The target was pyrroloquinoline-quinone synthase, a bacterial enzyme. The site was almost entirely helical, mixing hydrophobic side chains with polar and charged ones, and the binder was a 112-residue nanobody.

Target sequence: MLITDTLSPQAFEEALRAKGAFYHIHHPYHIAMHNGDATREQIQGWVANRFYYQTTIPLKDAAIMANCPDAQTRRKWVQRILDHDGSHGEDGGIEAWLRLGEAVGLSRDDLLSERHVLPGVRFAVDAYLISLVAPAGRRRPAAP

Starting nanobody: EVQLVESGGGLVQAGGSLRLSCVASGISSSIYPLAWYRQPPGNERDWVATILSSIPLYADSVKGRFTVSRDNAKNTLYLQMNSLEPEDTATYYCWDLDDGIWGQGTLVTVSS

Predicted structure:
Amino acid sequence: MLITDTLSPQAFEEALRAKGAFYHIHHPYHIAMHNGDATREQIQGWVANRFYYQTTIPLKDAAIMANCPDAQTRRKWVQRILDHDGSHGEDGGIEAWLRLGEAVGLSRDDLLSERHVLPGVRFAVDAYLISLVAPAGRRRPAAP
Amino acid sequence: EVQLVESGGGLVQAGGSLRLSCVASGISSSIYPLAWYRQPPGNERDWVATILSSIPLYADSVKGRFTVSRDNAKNTLYLQMNSLEPEDTATYYCWDLDDGIWGQGTLVTVSS
Repeated sequence: MLITDTLSPQAFEEALRAKGAFYHIHHPYHIAMHNGDATREQIQGWVANRFYYQTTIPLKDAAIMANCPDAQTRRKWVQRILDHDGSHGEDGGIEAWLRLGEAVGLSRDDLLSERHVLPGVRFAVDAYLISLVAPAGRRRPAAP
Repeated sequence: EVQLVESGGGLVQAGGSLRLSCVASGISSSIYPLAWYRQPPGNERDWVATILSSIPLYADSVKGRFTVSRDNAKNTLYLQMNSLEPEDTATYYCWDLDDGIWGQGTLVTVSS
């Protein structure tokens, strides 16, 4: 049974955001950034590691849509993909992150190569994406 | 659930000042990173200013003229723009770095 079989569209979106917030909160520089204690190098690290998450958002949104039976809700997720990837000559959030990286002293290649992505962050982001690709919070589907 | 509403844009003469506001709803964290971007007519959207942690960051073109600040109690990001130049004419956007959400924008026109 998919997590959404008994949930309203609004409750389904809330459950997905709760999963995202859980993985979001565990990024390694989060506490230093929250407390105002981050060094310049930690800010750079935070940006480079968050960029990795940002690159997975369109993939995550596609996985969510594949498991969402409600067309109105799917249209919201399509818009989220466009907000990140851009459309029709307008840049999206991915490009905005690259510009932020440059502003904090990273090159575009520092971000695009993923060379500064910490193994723990990569594991957490990949695990989050995998949890959304599999049906219903990882319950095996009982029916299509 | 997250919405960003910019305000404070308008027409101003060169040398003047404006103060922009971005109110974020559905956000309760003091570390929620909000940034100012701008899109000049016919050009790409460019980063202007943000606060990461407690450190304000500025594009070189606005350093010394613009000041970014944040009121965490109100979930509001501010941009104080002084000594405005015609080249500052743009639609100014607030951007939620974590969720990739843009506000609707507020137009700033600086006349000579």

All structures and binding outcomes here were computed, not measured. Residues are numbered sequentially along each chain, not by an antibody scheme. Each design was made from the incumbent, the best sequence up to that point.

The first design changed S to D at position 53, in CDR2, and D to I at position 98, in CDR3. S53 had rested against target M33, while D98 had a salt bridge to target R50 and a backbone hydrogen bond to Q54. Introducing the pair left predicted affinity about unchanged, so the starting sequence stayed. D53 had no steady partner and I98 only grazed the target. However, the pose shifted and binder Y37 gained a hydrogen bond to target R99, perhaps offsetting the losses.

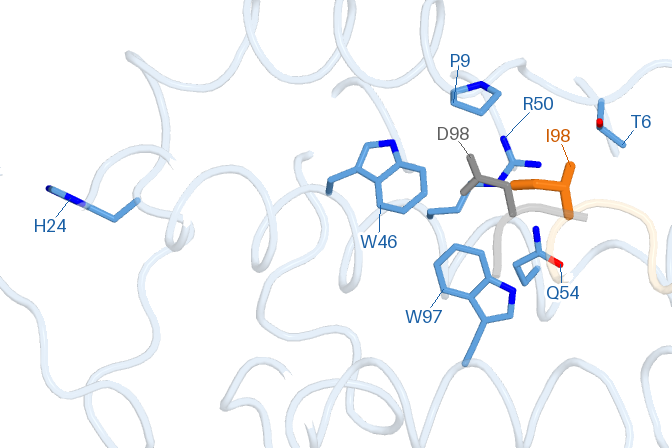
D to I at position 98 near target R50, Q54 and W97, with the old side chain gray, the new one orange and target residues blue. These views use one predicted model apiece and draw its polar contacts as dashes; the text goes by what most predictions agree on, which may be fewer bonds.

Next came S to D at position 29, in CDR1, and L to I at position 52, in CDR2. S29 had brushed target H34, and L52 had sat against target M33, W46 and L100. Predicted affinity improved over the incumbent, and both mutations were kept. D29 hydrogen-bonded to target H30 and H34, I52 retained the leucine's partners, and binder Y32 gained contact with target R50. A carboxylate suits histidine donors, but neither mutation was tested alone.

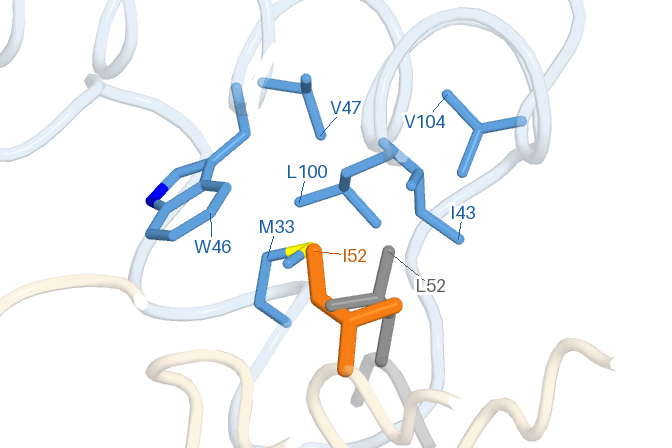
L to I at position 52, with target M33, W46 and L100.

Within CDR1, I to F at position 31 was paired with Y to S at position 32. I31 had touched target H30, M33, H34 and W46, and Y32 had lain against target W46 and R50. What this did to modelled binding was essentially nothing, and the incumbent stood. F31 met the same residues, while S32 had no lasting contact. Either the tyrosine contributed little or the larger F31 compensated.

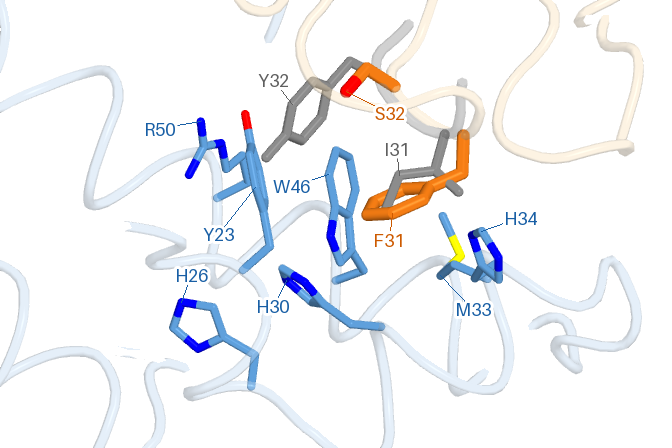
I to F at position 31 and Y to S at position 32, with target H30, M33, W46 and R50.

The following design changed I to Y at position 52, where isoleucine had nestled among target M33, W46 and L100. The predicted verdict was far worse binding, so I52 stayed. No reliable pose emerged, leaving no contacts to interpret, though tyrosine may have been too bulky or polar for this hydrophobic patch.

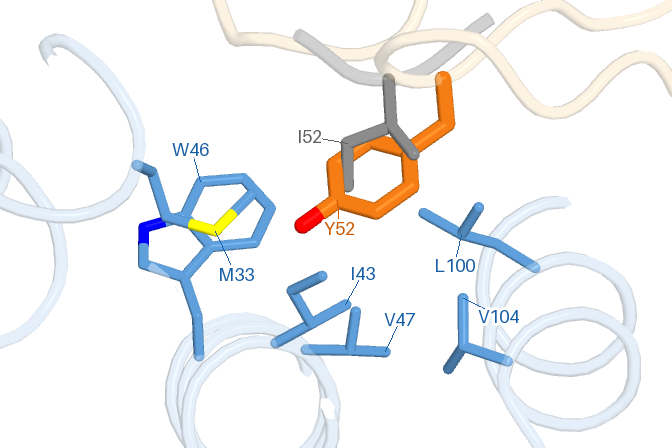
I to Y at position 52, among target M33, W46 and L100.

Another design combined I to L at position 55, in CDR2, with D to E at position 99, in CDR3. I55 had touched target I43, and D99 had made a backbone hydrogen bond to target R80. The resulting sequence was predicted to bind more tightly and became the incumbent. Both contacts survived, and E99 added a salt bridge to that arginine. Glutamate's extra methylene plausibly brought the charges within reach, although a better fit by leucine could also have helped.

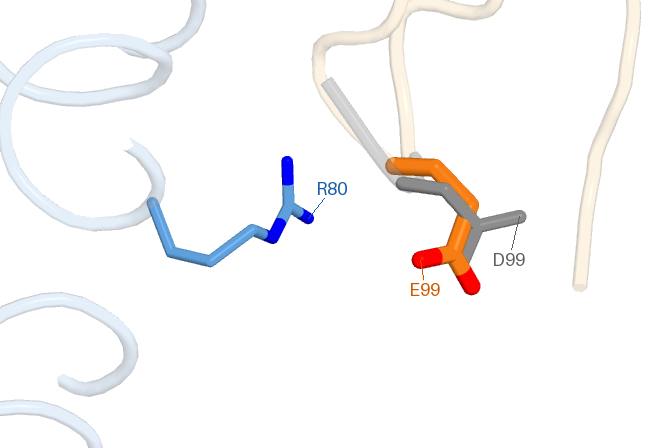
D to E at position 99, beside target R80.

Farther along CDR3, I to A at position 101 replaced a side chain that had only skimmed target R80. This rendered the binder neither more nor less potent in the prediction, and it was not adopted. A101 made no steady contact, suggesting that the isoleucine had offered little to lose.

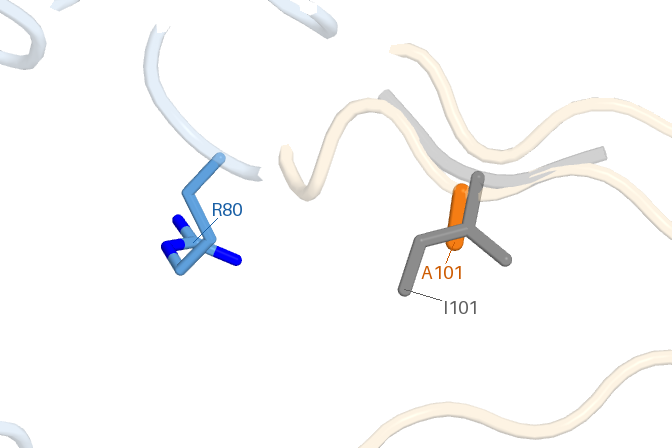
I to A at position 101, beside target R80.

I to Y at position 52 then recurred on the updated incumbent, whose I52 touched target M33, I43, W46 and L100. Introducing it sharply decreased predicted affinity, and it was discarded. This time Y52 kept those partners and also reached target V47 and V104, but binder E99 lost its salt bridge to target R80. The large ring may have disturbed how the nanobody sat: touching more residues need not mean fitting better.

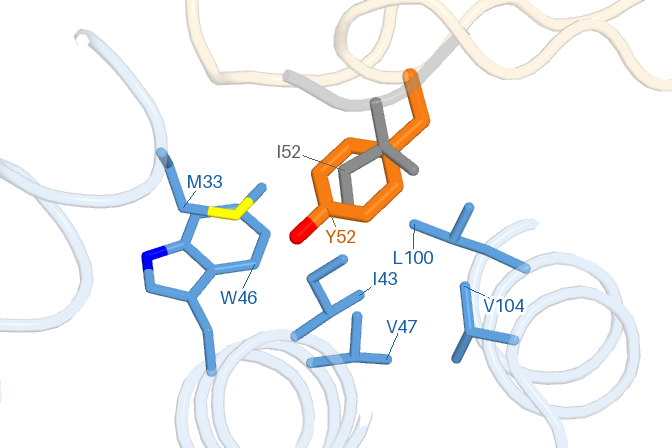
I to Y at position 52, with target M33, I43, W46, V47, L100 and V104.

Y to N at position 32 came with L to S at position 57, in CDR2. Y32 had leaned on target W46 and R50, and L57 on target A103 and V104. Computed affinity showed no real departure from the incumbent, which was retained. N32 had no stable partner, and S57 scarcely reached target A103. Binder S53 lost its hold on target M33, as did binder W95 on target G92. New framework contacts, from binder E44 to target E90 and binder W47 to target R99, may have balanced these losses.

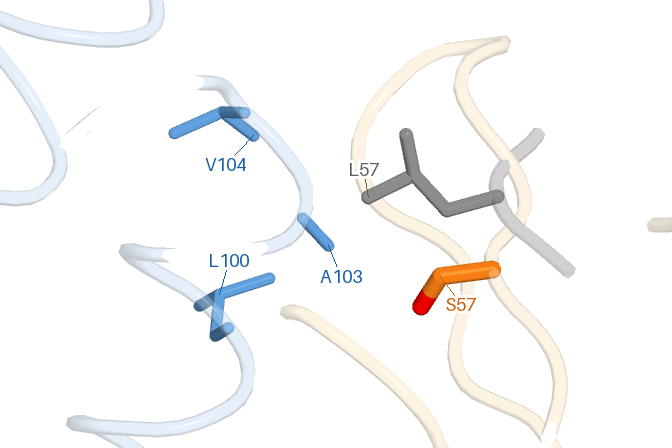
L to S at position 57, with target L100, A103 and V104.

In CDR2, S to K at position 54 altered a residue that had lightly touched G36, in a target loop. Its effect on predicted binding was essentially nil, and serine stayed. K54 lay more fully against that glycine, but a flexible lysine with no acidic partner presumably earned little from the contact.

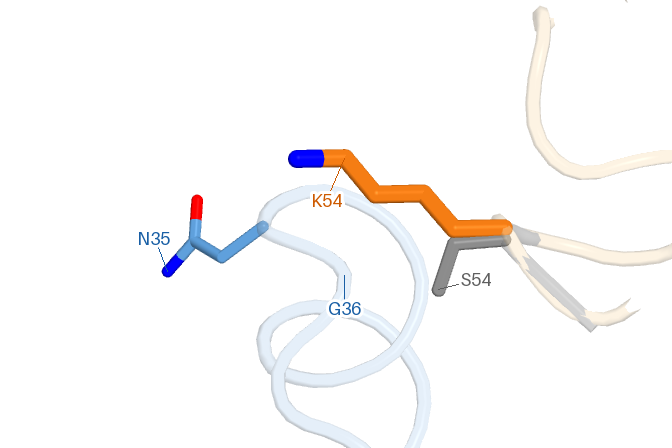
S to K at position 54, near target N35 and G36.

The next design changed D to L at position 29 and D to Q at position 98. D29 had hydrogen-bonded to target H30, while D98 had a salt bridge to target R50 and hydrogen bonds to Q54. The computed verdict was worse binding, so both aspartates remained. L29 had no steady contact and Q98 only glancing ones, while the backbone hydrogen bond of binder E99 moved from target R80 to H84. Losing the polar pairings probably hurt, though the cost could not be divided between the mutations.

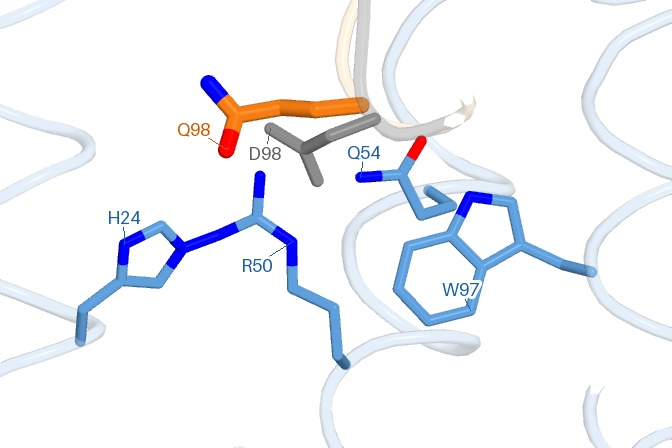
D to Q at position 98, with target R50, Q54 and W97.

In CDR3, L to Y at position 97 replaced a leucine lying against target A96, W97 and L100. The sequence containing it bound more tightly in the model and took over as incumbent. Y97 kept those neighbours and made a backbone hydrogen bond to target W97, although binder L57 lost target V104 and binder W95 lost target G92. Leucine had made that hydrogen bond in the starting design, so the broad ring's fit on a hydrophobic surface seemed the likelier explanation.

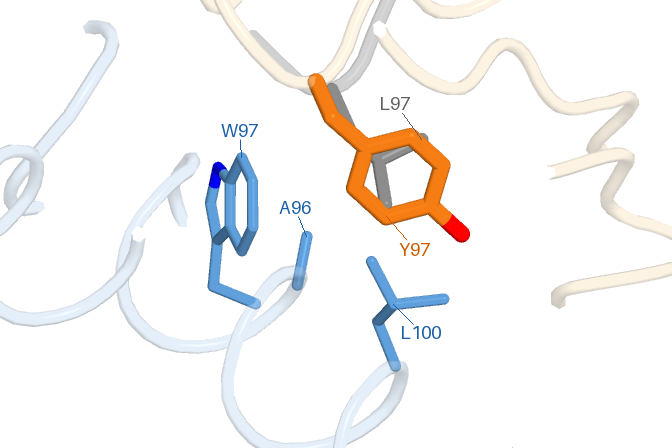
L to Y at position 97, with target A96, W97 and L100.

Y to D at position 97 was then joined by E to R at position 99. Y97 had covered target A96, W97 and L100, and E99 had formed its salt bridge with target R80. The pair rendered the binder far less potent in the prediction and was dropped. D97 touched only target W97, without the hydrogen bond, and R99 kept just the backbone bond to target R80. Both a carboxylate on a hydrophobic surface and an arginine facing another arginine were plausible penalties.

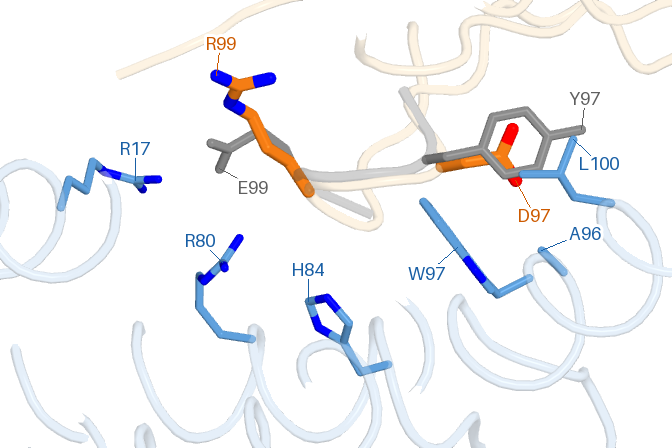
Y to D at position 97 and E to R at position 99, with target R80, A96, W97 and L100.

Another CDR3 design made Y to I at position 97 and I to Y at position 101. Y97 had spanned target A96, W97 and L100, while I101 had hardly met target R80. Introducing these mutations decreased expected affinity, and the incumbent held. I97 lost target L100 and the backbone hydrogen bond, and binder S54 lost a hydrogen bond to target G36. Y101 settled against target R80 and some packing appeared elsewhere, but this apparently did not make up for the losses.

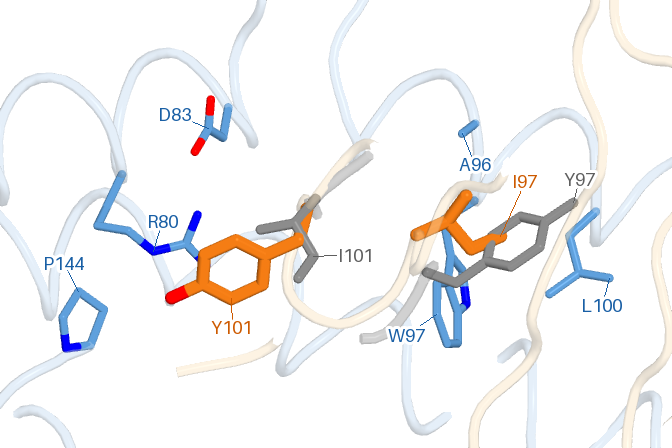
Y to I at position 97 and I to Y at position 101, with target R80, A96, W97 and L100.

Y to I at position 32 was tried with L to G at position 55. Y32 had contacted target W46 and R50, and L55 target I43. Predicted affinity showed a steep decline from the incumbent, and neither mutation was kept. I32 retained only target W46, and G55 had no steady partner. Binder I52 also lost target I43, which binder S54 now touched while giving up its bond to target G36. Since other replacements at position 32 had been tolerated in pairs, suspicion fell on glycine, which removes a hydrophobic side chain and can loosen a loop.

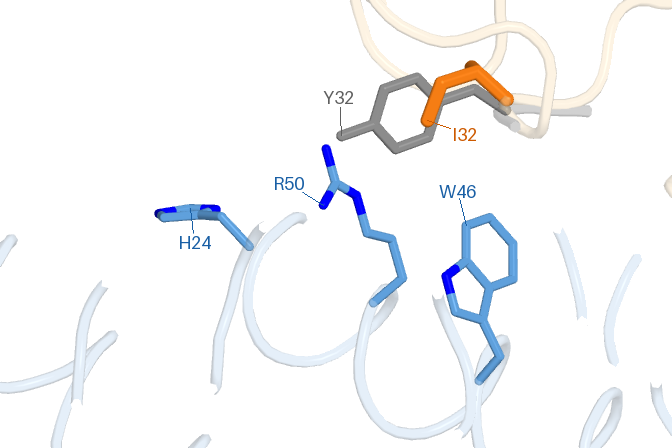
Y to I at position 32, with target H24, W46 and R50.

In CDR3, G to A at position 100 added a methyl group where glycine had grazed target R80, D83 and H84. What this did to modelled binding was improve it, and the mutation was kept. A100 fitted against target D83 and H84, probably filling a small gap and perhaps stiffening the loop.

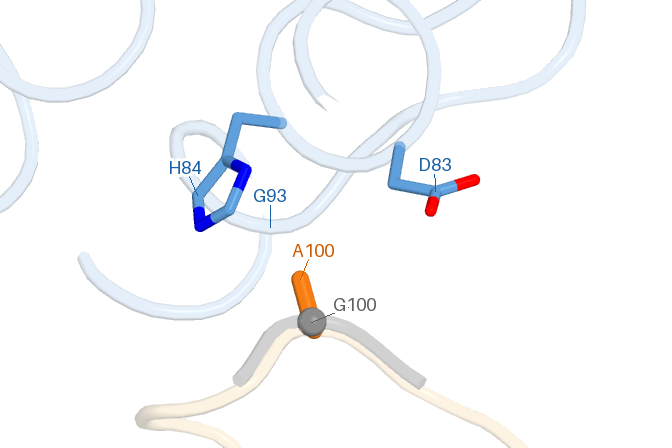
G to A at position 100, with target D83, H84 and G93.

That design was the best overall, with a confidently modelled interface and far better predicted binding than the start. It carried D29, I52, L55, Y97, E99 and A100 as its new residues.

Final nanobody: EVQLVESGGGLVQAGGSLRLSCVASGISDSIYPLAWYRQPPGNERDWVATIISSLPLYADSVKGRFTVSRDNAKNTLYLQMNSLEPEDTATYYCWDYDEAIWGQGTLVTVSS

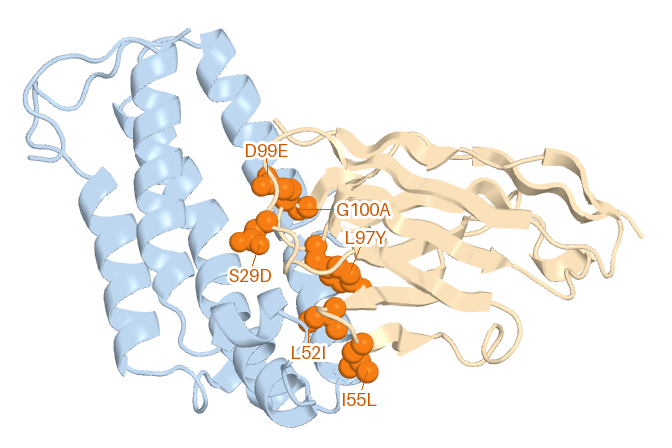
The whole final complex, with the target pale blue, the binder pale orange and side chains that differ from the start as orange spheres.

Overall, the predictions favored a hydrophobic centre flanked by polar pairings. In CDR2, that meant aliphatic side chains: I52 against target M33, I43 and W46, and L55 against target I43. Binder I31, Y32 and P33 also gathered around target W46, though positions 31 and 32 tolerated some paired changes. In CDR3, the predictions favored aromatic Y97 over target A96, W97 and L100, and alanine at binder position 100 beside target D83 and H84.

Around this centre, the favored design placed acidic residues: binder D29 at target H30, binder D98 at target R50 and Q54, and binder E99 at target R80. None was tested alone, and E99 showed only its backbone hydrogen bond in the final model, so its salt bridge was less certain. Single mutations at binder positions 54 and 101 offered nothing. The predictions argued most directly against tyrosine at position 52 and, from paired mutations, against aspartate or isoleucine at 97, arginine at 99, glycine at 55, and removing the acids at 29 and 98 together.